# A helical minibinder on the surface of a predicted ester cyclase

The binder covered a spread of β-strands on its target, together with a neighboring helical stretch and nearby loops. This surface mixed methionines and other hydrophobic side chains with histidines and charged groups. The target was a predicted ester cyclase from Pseudomonadota, possibly a single domain of that protein.

Target sequence: MPALAARNLQPPDAGKIKEVYAPNVQWHGPLMKELYGTASVTHQTLALIGMIPDGAWLPQHICSNPCDEGGTKVAVRWIIEGHHLGYGELGKPTGERLFVMGMSHYHIINGKIVDEWVIYDHLALLAQIKLGQMEEA

The binder had 81 residues and three helices.

Starting sequence: GDIYELKQAAFDFVEKLFSNGGDSDPEEAILILEVVFVFASIFYIKRRTDDDDDELEEFIEEYIEEQLKEFIEIFKKFFEN

Predicted complex (target, then binder):
Amino acid sequence: MPALAARNLQPPDAGKIKEVYAPNVQWHGPLMKELYGTASVTHQTLALIGMIPDGAWLPQHICSNPCDEGGTKVAVRWIIEGHHLGYGELGKPTGERLFVMGMSHYHIINGKIVDEWVIYDHLALLAQIKLGQMEEA
Amino acid sequence: GDIYELKQAAFDFVEKLFSNGGDSDPEEAILILEVVFVFASIFYIKRRTDDDDDELEEFIEEYIEEQLKEFIEIFKKFFEN
């Protein structure tokens, strides 16, 4: 469980998405963003690594429950720390130190993720880029 | 700080709902956390900008309000569909 979540955000393990995710995975992100299939999840993961190449994904708490409809549901509270060093959805690299808190939910069936929901503090991240470190306290 | 603790309390609440019911909808948890994150960010910025920085405070409030309006519009479309 923790190894599956940790591998999504670290460079050596981006190539293992087909081993972790079901082929038709549904991925749900902030602001109603939705992705489908392992190719889309791979692209999102590489884009994140490109924006924050020194990023560290730090799980803080993990819990799981059996799902009434089958499989297991897993919730992971996490932190990402790093620097805005690459281009992407956040625009030109600013060099700012980034600290973001988030949570991921997974629905796992037969050892593969079939659904993933990701939420993180997007407003705090944008404020860190525009206003510097005033948001970290 | 207290903003960090507020966010952690929101995570704790969502995790308790997840653990207690098994019926907790991840989309509902996302909505709860988004609302908490938005209010915490607004409160944090307003507290950090004092009276001597009224123009900056007003700019930041308008920026966050604009982002909140976009979220609300997305939220409305989600529940309409």
């Amino acid at each position: 469980m923790p190894a599956l979540a940790a591998r999504n955000l670290q460079p050596p393990d981006a190539g293992k998405i087909k081993e972790v995710y079901a082929p038709n995975v549904q991925w749900h992100g902030p602001l109603m963003k939705e992705l489908y299939g392992t190719a889309s999840v791979t692209h999102q993961t590489l884009a994140l690594i490109g924006m924050i190449p020194d990023g560290a994904w730090l799980p803080q708490h993990i819990c799981s429950n059996p799902c009434d409809e089958g499989g297991t549901k897993v919730a992971v509270r996490w932190i990402i720390e790093g620097h805005h060093l690459g281009y992407g959805e956040l625009g030109k690299p600013t060099g700012e130190r980034l600290f973001v808190m988030g949570m991921s939910h997974y629905h796992i069936i037969n050892g593969k993720i079939v659904d993933e929901w990701v939420i993180y503090d997007h407003l705090a991240l944008l404020a860190q880029i525009k206003l510097g470190q005033m948001e970290e306290a | 700080g207290d903003i960090y603790e507020l966010k952690q309390a929101a995570f704790d609440f969502v995790e308790k709902l997840f653990s207690n019911g098994g019926d907790s909808d991840p989309e509902e948890a996302i909505l709860i956390l988004e609302v908490v994150f938005v209010f915490a960010s607004i409160f944090y910025i307003k507290r950090r900008t004092d009276d001597d920085d009224d123009e900056l405070e007003e700019f930041i409030e308008e920026y966050i309000e604009e982002q909140l309006k976009e979220f609300i519009e997305i939220f409305k479309k989600f529940f309409e569909n």

Nothing here was measured in the laboratory: all structures and binding effects were computed. Each design added mutations to the best sequence so far, called the working design, and was compared with it.

## K7E, Y44F and F78E

The combination of K7E, Y44F and F78E was predicted to weaken binding. In the starting design, binder K7 on helix 1 lay against target M101 and formed a salt bridge with D121, while binder Y44 on helix 2 hydrogen-bonded to the backbone of target M134 and E135. Position 78 had no persistent contact. The mutant could not be placed reliably on the target, so its contacts were unknown. A glutamate facing D121 would plausibly be repelled, and phenylalanine lacks tyrosine's hydrogen-bonding hydroxyl. The mutations were discarded.

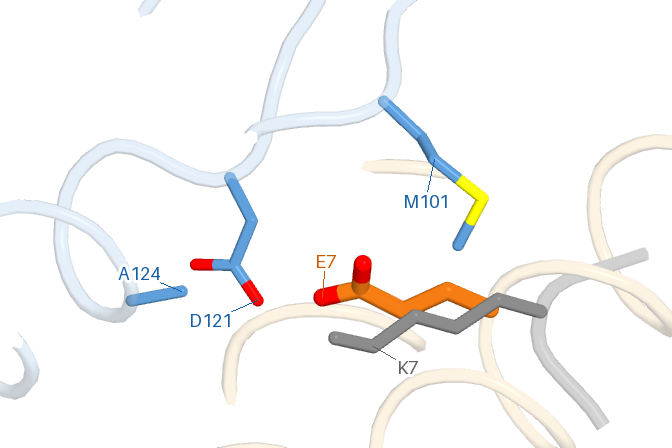
K7E is shown near target M101, D121 and A124, with the old side chain in gray, the new one in orange and target residues in blue. Throughout, dashed lines are the polar contacts of just the one model drawn; some don't hold up in repeat predictions, and the text doesn't count them.

## F11A, E27D and F37L

With F11A, E27D and F37L, the design underperformed badly in silico and was dropped. Binder F11 had covered target R77, M101, G102 and M103, and binder F37 had rested on I119, Y120 and D121. Binder E27 had only grazed the surface. Again no trustworthy binding arrangement emerged. Removing both rings may have left too little packing against the strands, although their separate effects could not be resolved.

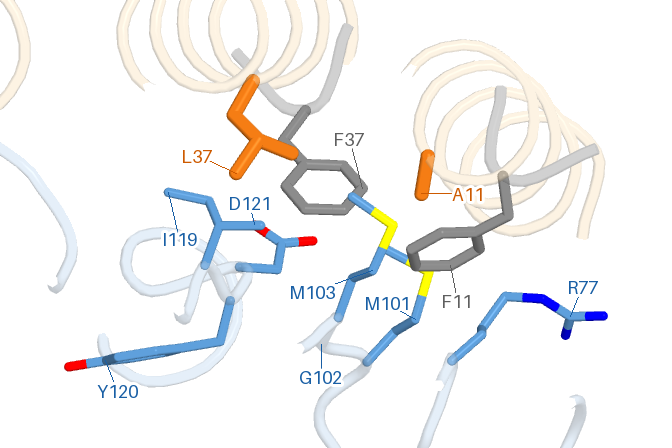
F37L and F11A are shown with target R77, M101, M103, I119, Y120 and D121.

## R48K and T49F

R48K and T49F left predicted binding essentially unchanged. Binder R48, at the end of helix 2, had brushed target M134, and T49 in the following loop had made no lasting contact. Both new side chains reached target L131, but binder Y44 lost its hydrogen bond to the M134 backbone. The gain and loss may have canceled, and the starting sequence remained the working design.

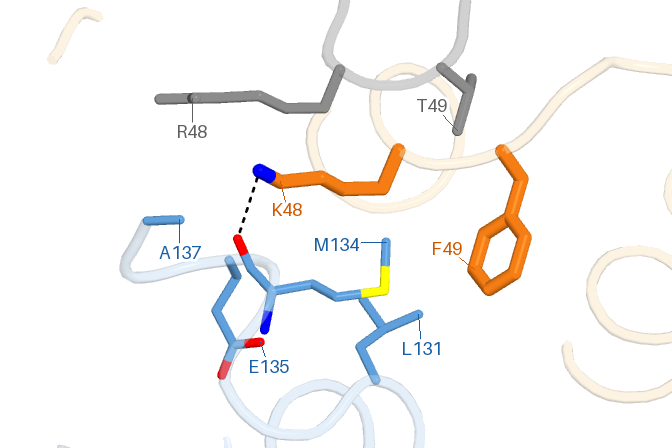
R48K and T49F appear beside target L131, M134 and E135.

## F11Q, E15W and V38L

F11Q, E15W and V38L together were expected to reduce affinity. Binder E15 had hydrogen-bonded to target H61 and paired with R77, next to the patch covered by binder F11. Binder V38 had been at the fringe of target L123. The mutant's position was too uncertain to interpret, but tryptophan could not have kept the salt bridge and may have been too bulky for the site. None of these mutations was kept.

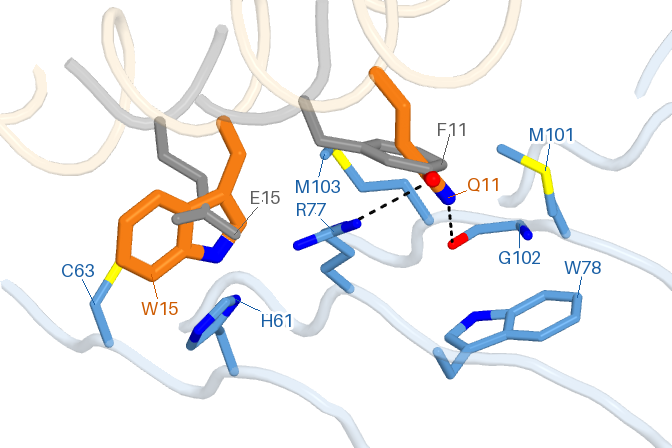
E15W and F11Q are shown with target H61, C63, R77, M101 and M103.

## E34I, T49F and D53N

Introducing E34I, T49F and D53N was predicted to strengthen binding. Binder F49 now lay across target L131, M134 and E135, and binder R48 gained a salt bridge to E135. Binder I34 made less contact with target I119 than the glutamate had, while N53 in the loop just reached M134.

A phenyl ring suits a leucine and methionine patch, but T49F had also been in a design with no net gain. Retaining R48 or removing two negative charges may therefore have mattered. All three mutations entered the working design.

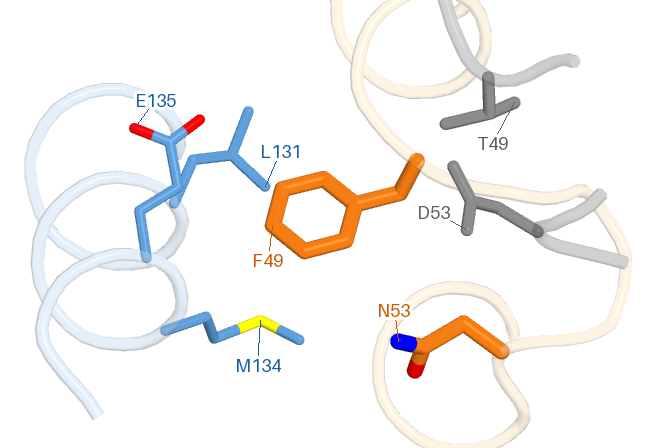
T49F and D53N are shown against target L131, M134 and E135.

## F11A, E15M and S19V

The design carrying F11A, E15M and S19V outperformed the working design in silico. On helix 1, M15 gave up the glutamate's hydrogen bond to target H61 and salt bridge to R77, but spread over H61, I62, C63, A75, V76, R77 and M103. Binder S19 had only skimmed target N65, whereas V19 nestled against C63, S64, N65, K73 and V74 and made a backbone hydrogen bond to N65. Binder A11 touched only M103.

Flexible methionine and compact valine probably fitted the strands closely, and the alanine one turn from M15 may have made room. F11A, earlier part of a large predicted loss, was evidently acceptable in this company. All three were carried forward.

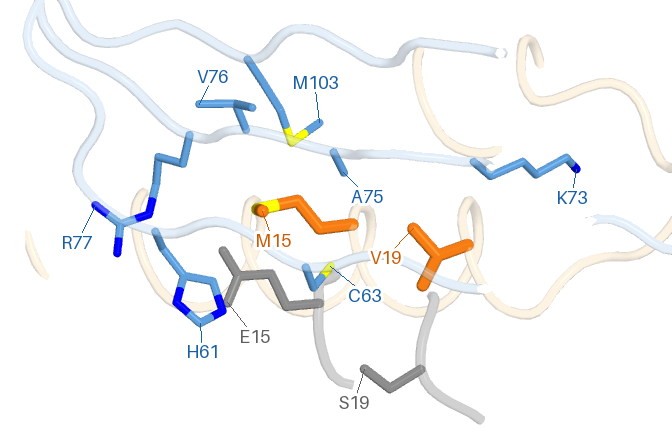
E15M and S19V are shown over target H61, C63, K73, A75, V76, R77 and M103.

## I34L and F37Q

I34L and F37Q were predicted to diminish binding sharply. Binder L34 kept the contact with target I119. At binder position 37, however, phenylalanine had spanned target M101, Y120 and D121, and glutamine reached only D121. Replacing a broad nonpolar ring with an amide was the likelier cause, consistent with the earlier design containing F37L. Both mutations were rejected.

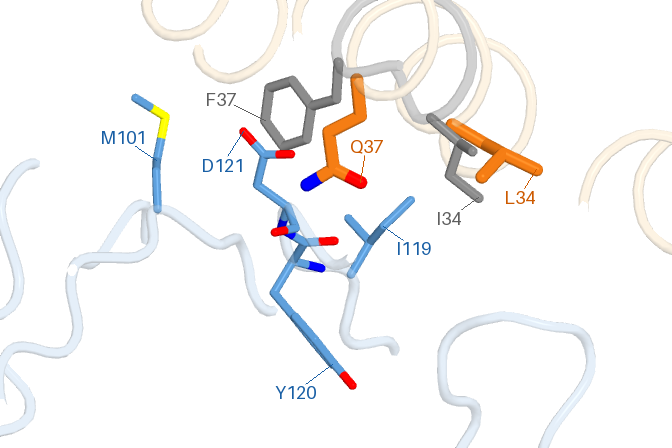
F37Q and I34L appear with target M101, I119, Y120 and D121.

## Y4R and N53H

Predicted binding weakened with Y4R and N53H, and the working design stayed as it was. Binder Y4 had rested on target F99 and M101. Arginine left that patch for a salt bridge with target E136, while binder H53 lost the faint contact with M134. The salt bridge between binder R48 and target E135 also disappeared. A new ion pair near the target's terminus apparently did not repay these losses.

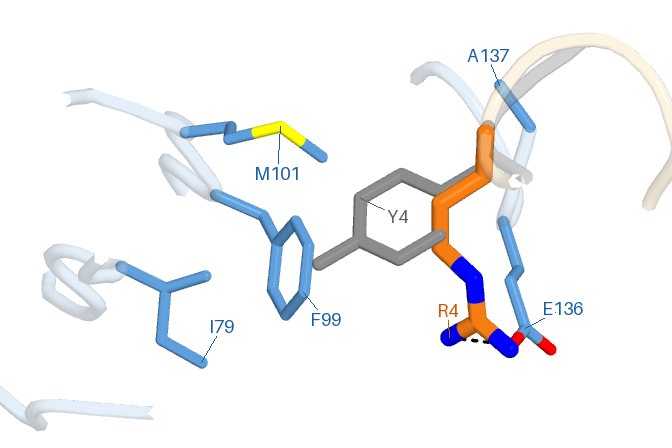
Y4R is shown among target I79, F99, M101 and E136.

## F18H, L33G and K69I

F18H, L33G and K69I produced a design that underperformed in silico and was set aside. Binder F18 had contacted target K73, H105, Y106 and W117. Histidine formed hydrogen bonds with K73 and H105 but no longer reached Y106 or W117. Glycine at binder position 33 gave up most of leucine's packing on target M103 and I119, and may also have loosened helix 2. Position 69 stayed off the interface. Lost nonpolar contact probably outweighed the added polar bonds.

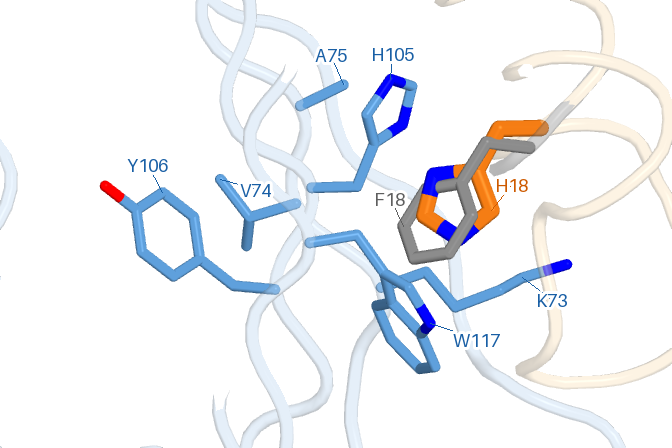
F18H is shown with target K73, H105, Y106 and W117.

## K7R, L33Y and L56F

A large drop in affinity was expected from K7R, L33Y and L56F. Binder R7 kept the salt bridge to target D121 but lost lysine's packing on M101. Binder Y33 added a hydrogen bond to target H105, while binder F18 lost contact with H105 and K73, suggesting that the larger ring crowded its neighbor. On helix 3, F56 touched target A127 and L131 where leucine had touched L131 and M134. The set was not retained.

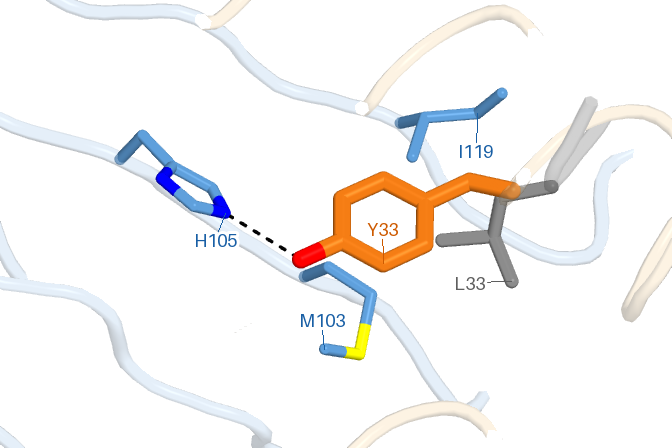
L33Y is shown beside target M103, H105 and I119.

## D23A, I34E and I74V

D23A, I34E and I74V made no appreciable difference in silico. Binder A23 removed a negative charge close to target E69. The restored binder E34 touched target P30, L31 and I119 and hydrogen-bonded to the L31 backbone, while the shorter binder V74 withdrew from L31 and M32. Gains and losses may have balanced, and position 34 seemed not to require a hydrophobic residue. The working design was unchanged.

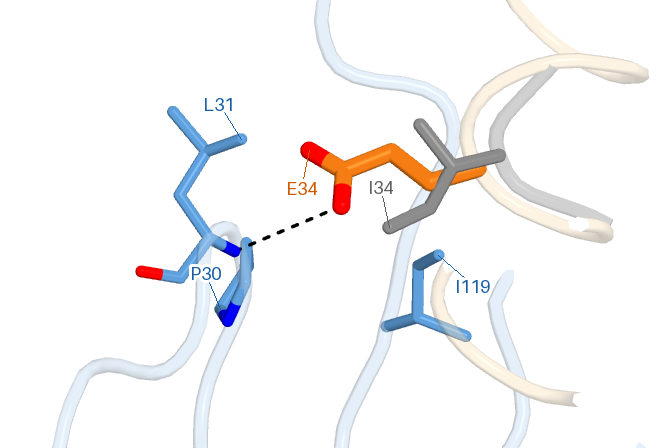
I34E is shown near target P30, L31 and I119.

## Y4D, F18Y and L33G

Y4D, F18Y and L33G were predicted to weaken binding greatly. Binder D4 lost target F99 and scarcely reached M101. Binder Y18 gained backbone hydrogen bonds with target K73 and Y106 but lost W117, and binder G33 again left M103 and I119 largely uncovered. Stripping nonpolar contact from several sites probably explained the result, so it said little about F18Y alone. All three were discarded.

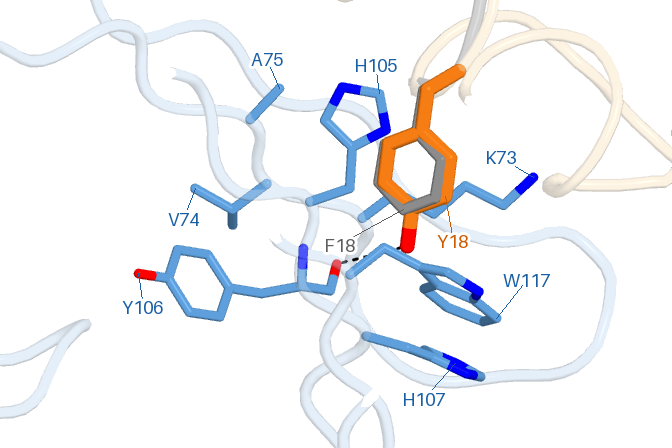
F18Y appears with target K73, H105, Y106 and W117.

## Y4L, N20K and I42K

The design with Y4L, N20K and I42K underperformed by a wide margin in silico and was abandoned. Binder L4 touched target A137 instead of F99 and M101, so hydrophobic character alone did not preserve tyrosine's contacts. Binder K20 lost asparagine's hydrogen bond to target N65. Binder K42 hardly met target L123, whose nonpolar side chain had been a natural partner for isoleucine. Any of these losses could have contributed.

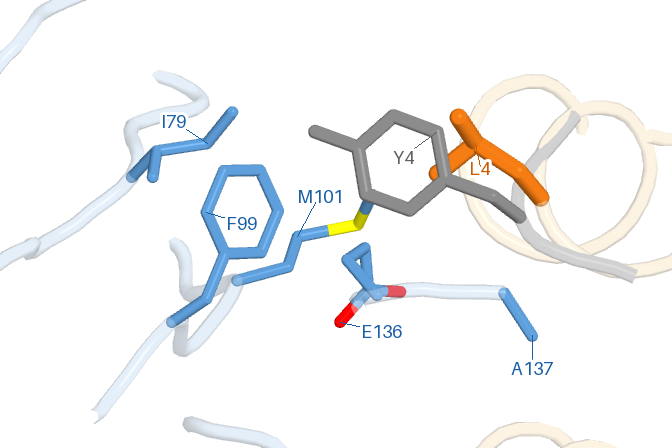
Y4L is shown with target F99, M101, E136 and A137.

## L33M and Y63F

L33M and Y63F, though conservative, were expected to reduce affinity. Binder M33 still contacted target M103 and I119, and F63 on helix 3 still lay on target H122, L123 and L126. The clearest local change was the loss of tyrosine's hydrogen bond to H122. That hydroxyl may have mattered, although neighboring contacts on helix 2 also shifted. Neither mutation was adopted.

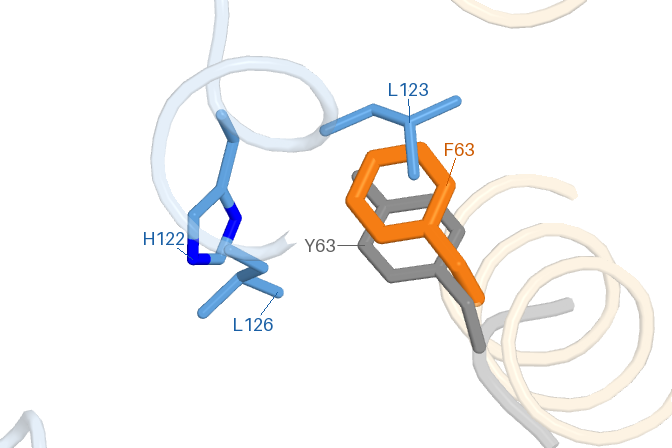
Y63F is shown against target H122, L123 and L126.

## I30Q and S41T

I30Q and S41T were predicted to boost binding. Binder Q30 kept isoleucine's contacts with target W117 and I119 but not with H105. Binder T41 lost serine's hydrogen bond to target D121 and extended its packing from L123 to A124. Threonine's extra methyl group may have suited this nonpolar spot, but several contacts elsewhere were lost, and the contacts did not clearly explain the gain. Both mutations joined the working design.

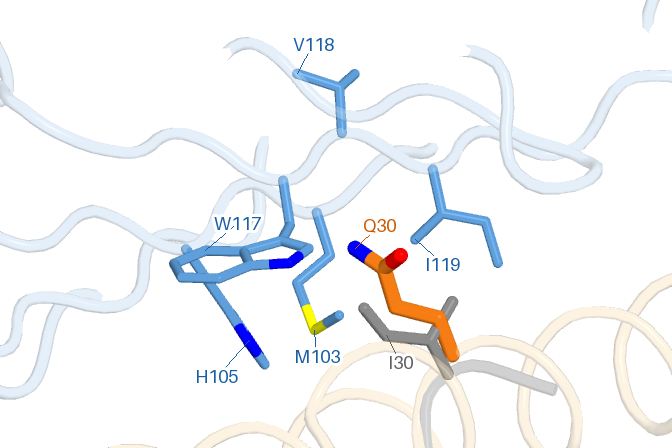
I30Q is shown with target H105, W117 and I119.

## E55R and F59L

With E55R and F59L on helix 3, predicted binding diminished. Binder E55 had formed a salt bridge with target K130 and touched M134, whereas arginine, charged like K130, contacted L131 instead. Binder L59 met the same target residues as phenylalanine, L123, L126, A127 and K130, with a smaller side chain. The charge reversal offered the simpler explanation, though it was not tested alone. The pair was rejected.

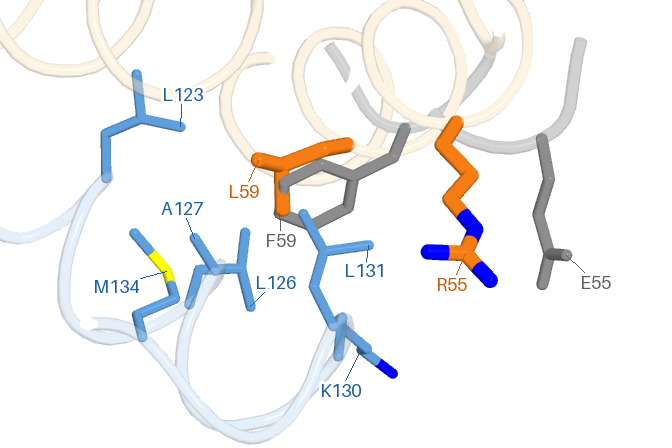
F59L and E55R are shown along target L123, L126, A127, K130, L131 and M134.

## Q8H, M15F and I34V

Q8H, M15F and I34V were expected to reduce affinity substantially. Binder H8 gained a hydrogen bond to target R77, and binder V34 stayed on I119. Binder F15, however, lost methionine's contacts with target V76 and R77, while the neighboring binder D12 and V19 lost H61 and K73, respectively. As with the earlier tryptophan, a rigid ring may have fitted this site poorly. The working design was kept.

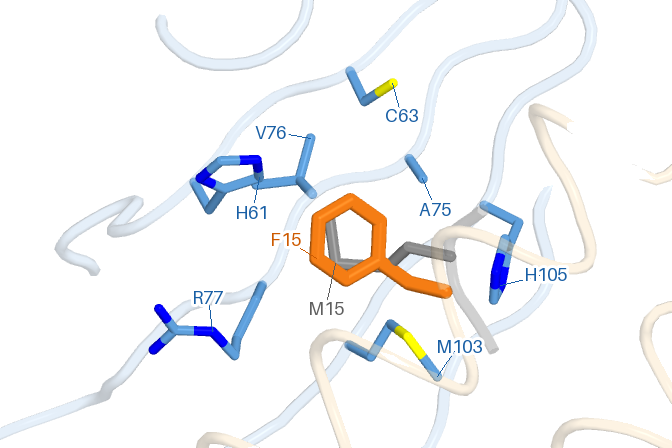
M15F is shown over target H61, C63, A75, V76, R77 and M103.

## K7V, E27Y and E70D

K7V, E27Y and E70D were predicted to diminish binding severely and were not kept. Binder V7 lost lysine's contacts with target M101 and D121, including the salt bridge. Binder Y27 removed a negative charge near target E34 and reached M32, while binder D70 remained on L31. Since the latter changes looked benign, the loss at position 7 was the likeliest cause.

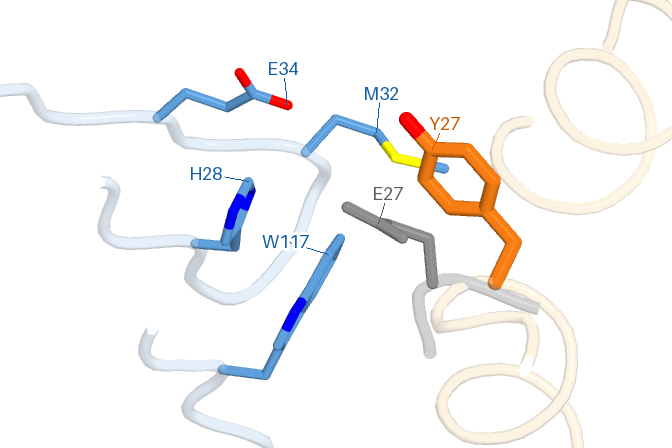
E27Y appears among target H28, M32, E34 and W117.

## The resulting binder

The best design overall was the one completed by I30Q and S41T, which also carried F11A, E15M, S19V, E34I, T49F and D53N. It far outperformed the starting design in silico, and its interface was modelled with confidence.

Final sequence: GDIYELKQAAADFVMKLFVNGGDSDPEEAQLILIVVFVFATIFYIKRRFDDDNDELEEFIEEYIEEQLKEFIEIFKKFFEN

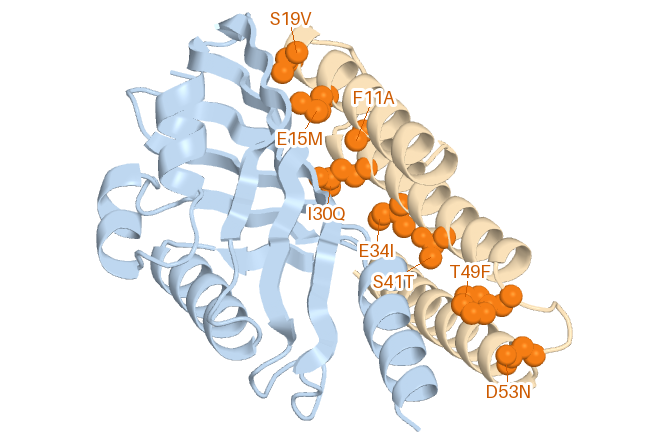
The final complex is shown with the target in pale blue, the binder in pale orange and side chains that differ from the start as orange spheres.

## What the predictions favored on this target

Because mutations came in groups, each positional preference was an inference. Over the strands, the predictions favored close nonpolar packing: binder Y4 on target F99 and M101, flexible M15 and compact V19 around C63, F18 by H105 and W117, L33 on M103 and I119, and F37 across M101, Y120 and D121. Alanine sufficed at position 11 alongside M15 and V19, and positions 30 and 34 accepted polar residues.

Along the target's helical stretch, the favored design placed binder T41, I42, F49, L56 and F59 against the surface running from L123 to M134. Its polar anchors were binder K7 with target D121, D12 with R77, E55 with K130, and Y63 with H122.

The predictions disfavored designs that reversed the charge at binder position 7 or 55, put a ring at 15, or replaced Y4, K7, F18, L33 or F37, even with similar residues. New hydrogen bonds and salt bridges repeatedly failed to make up for lost packing.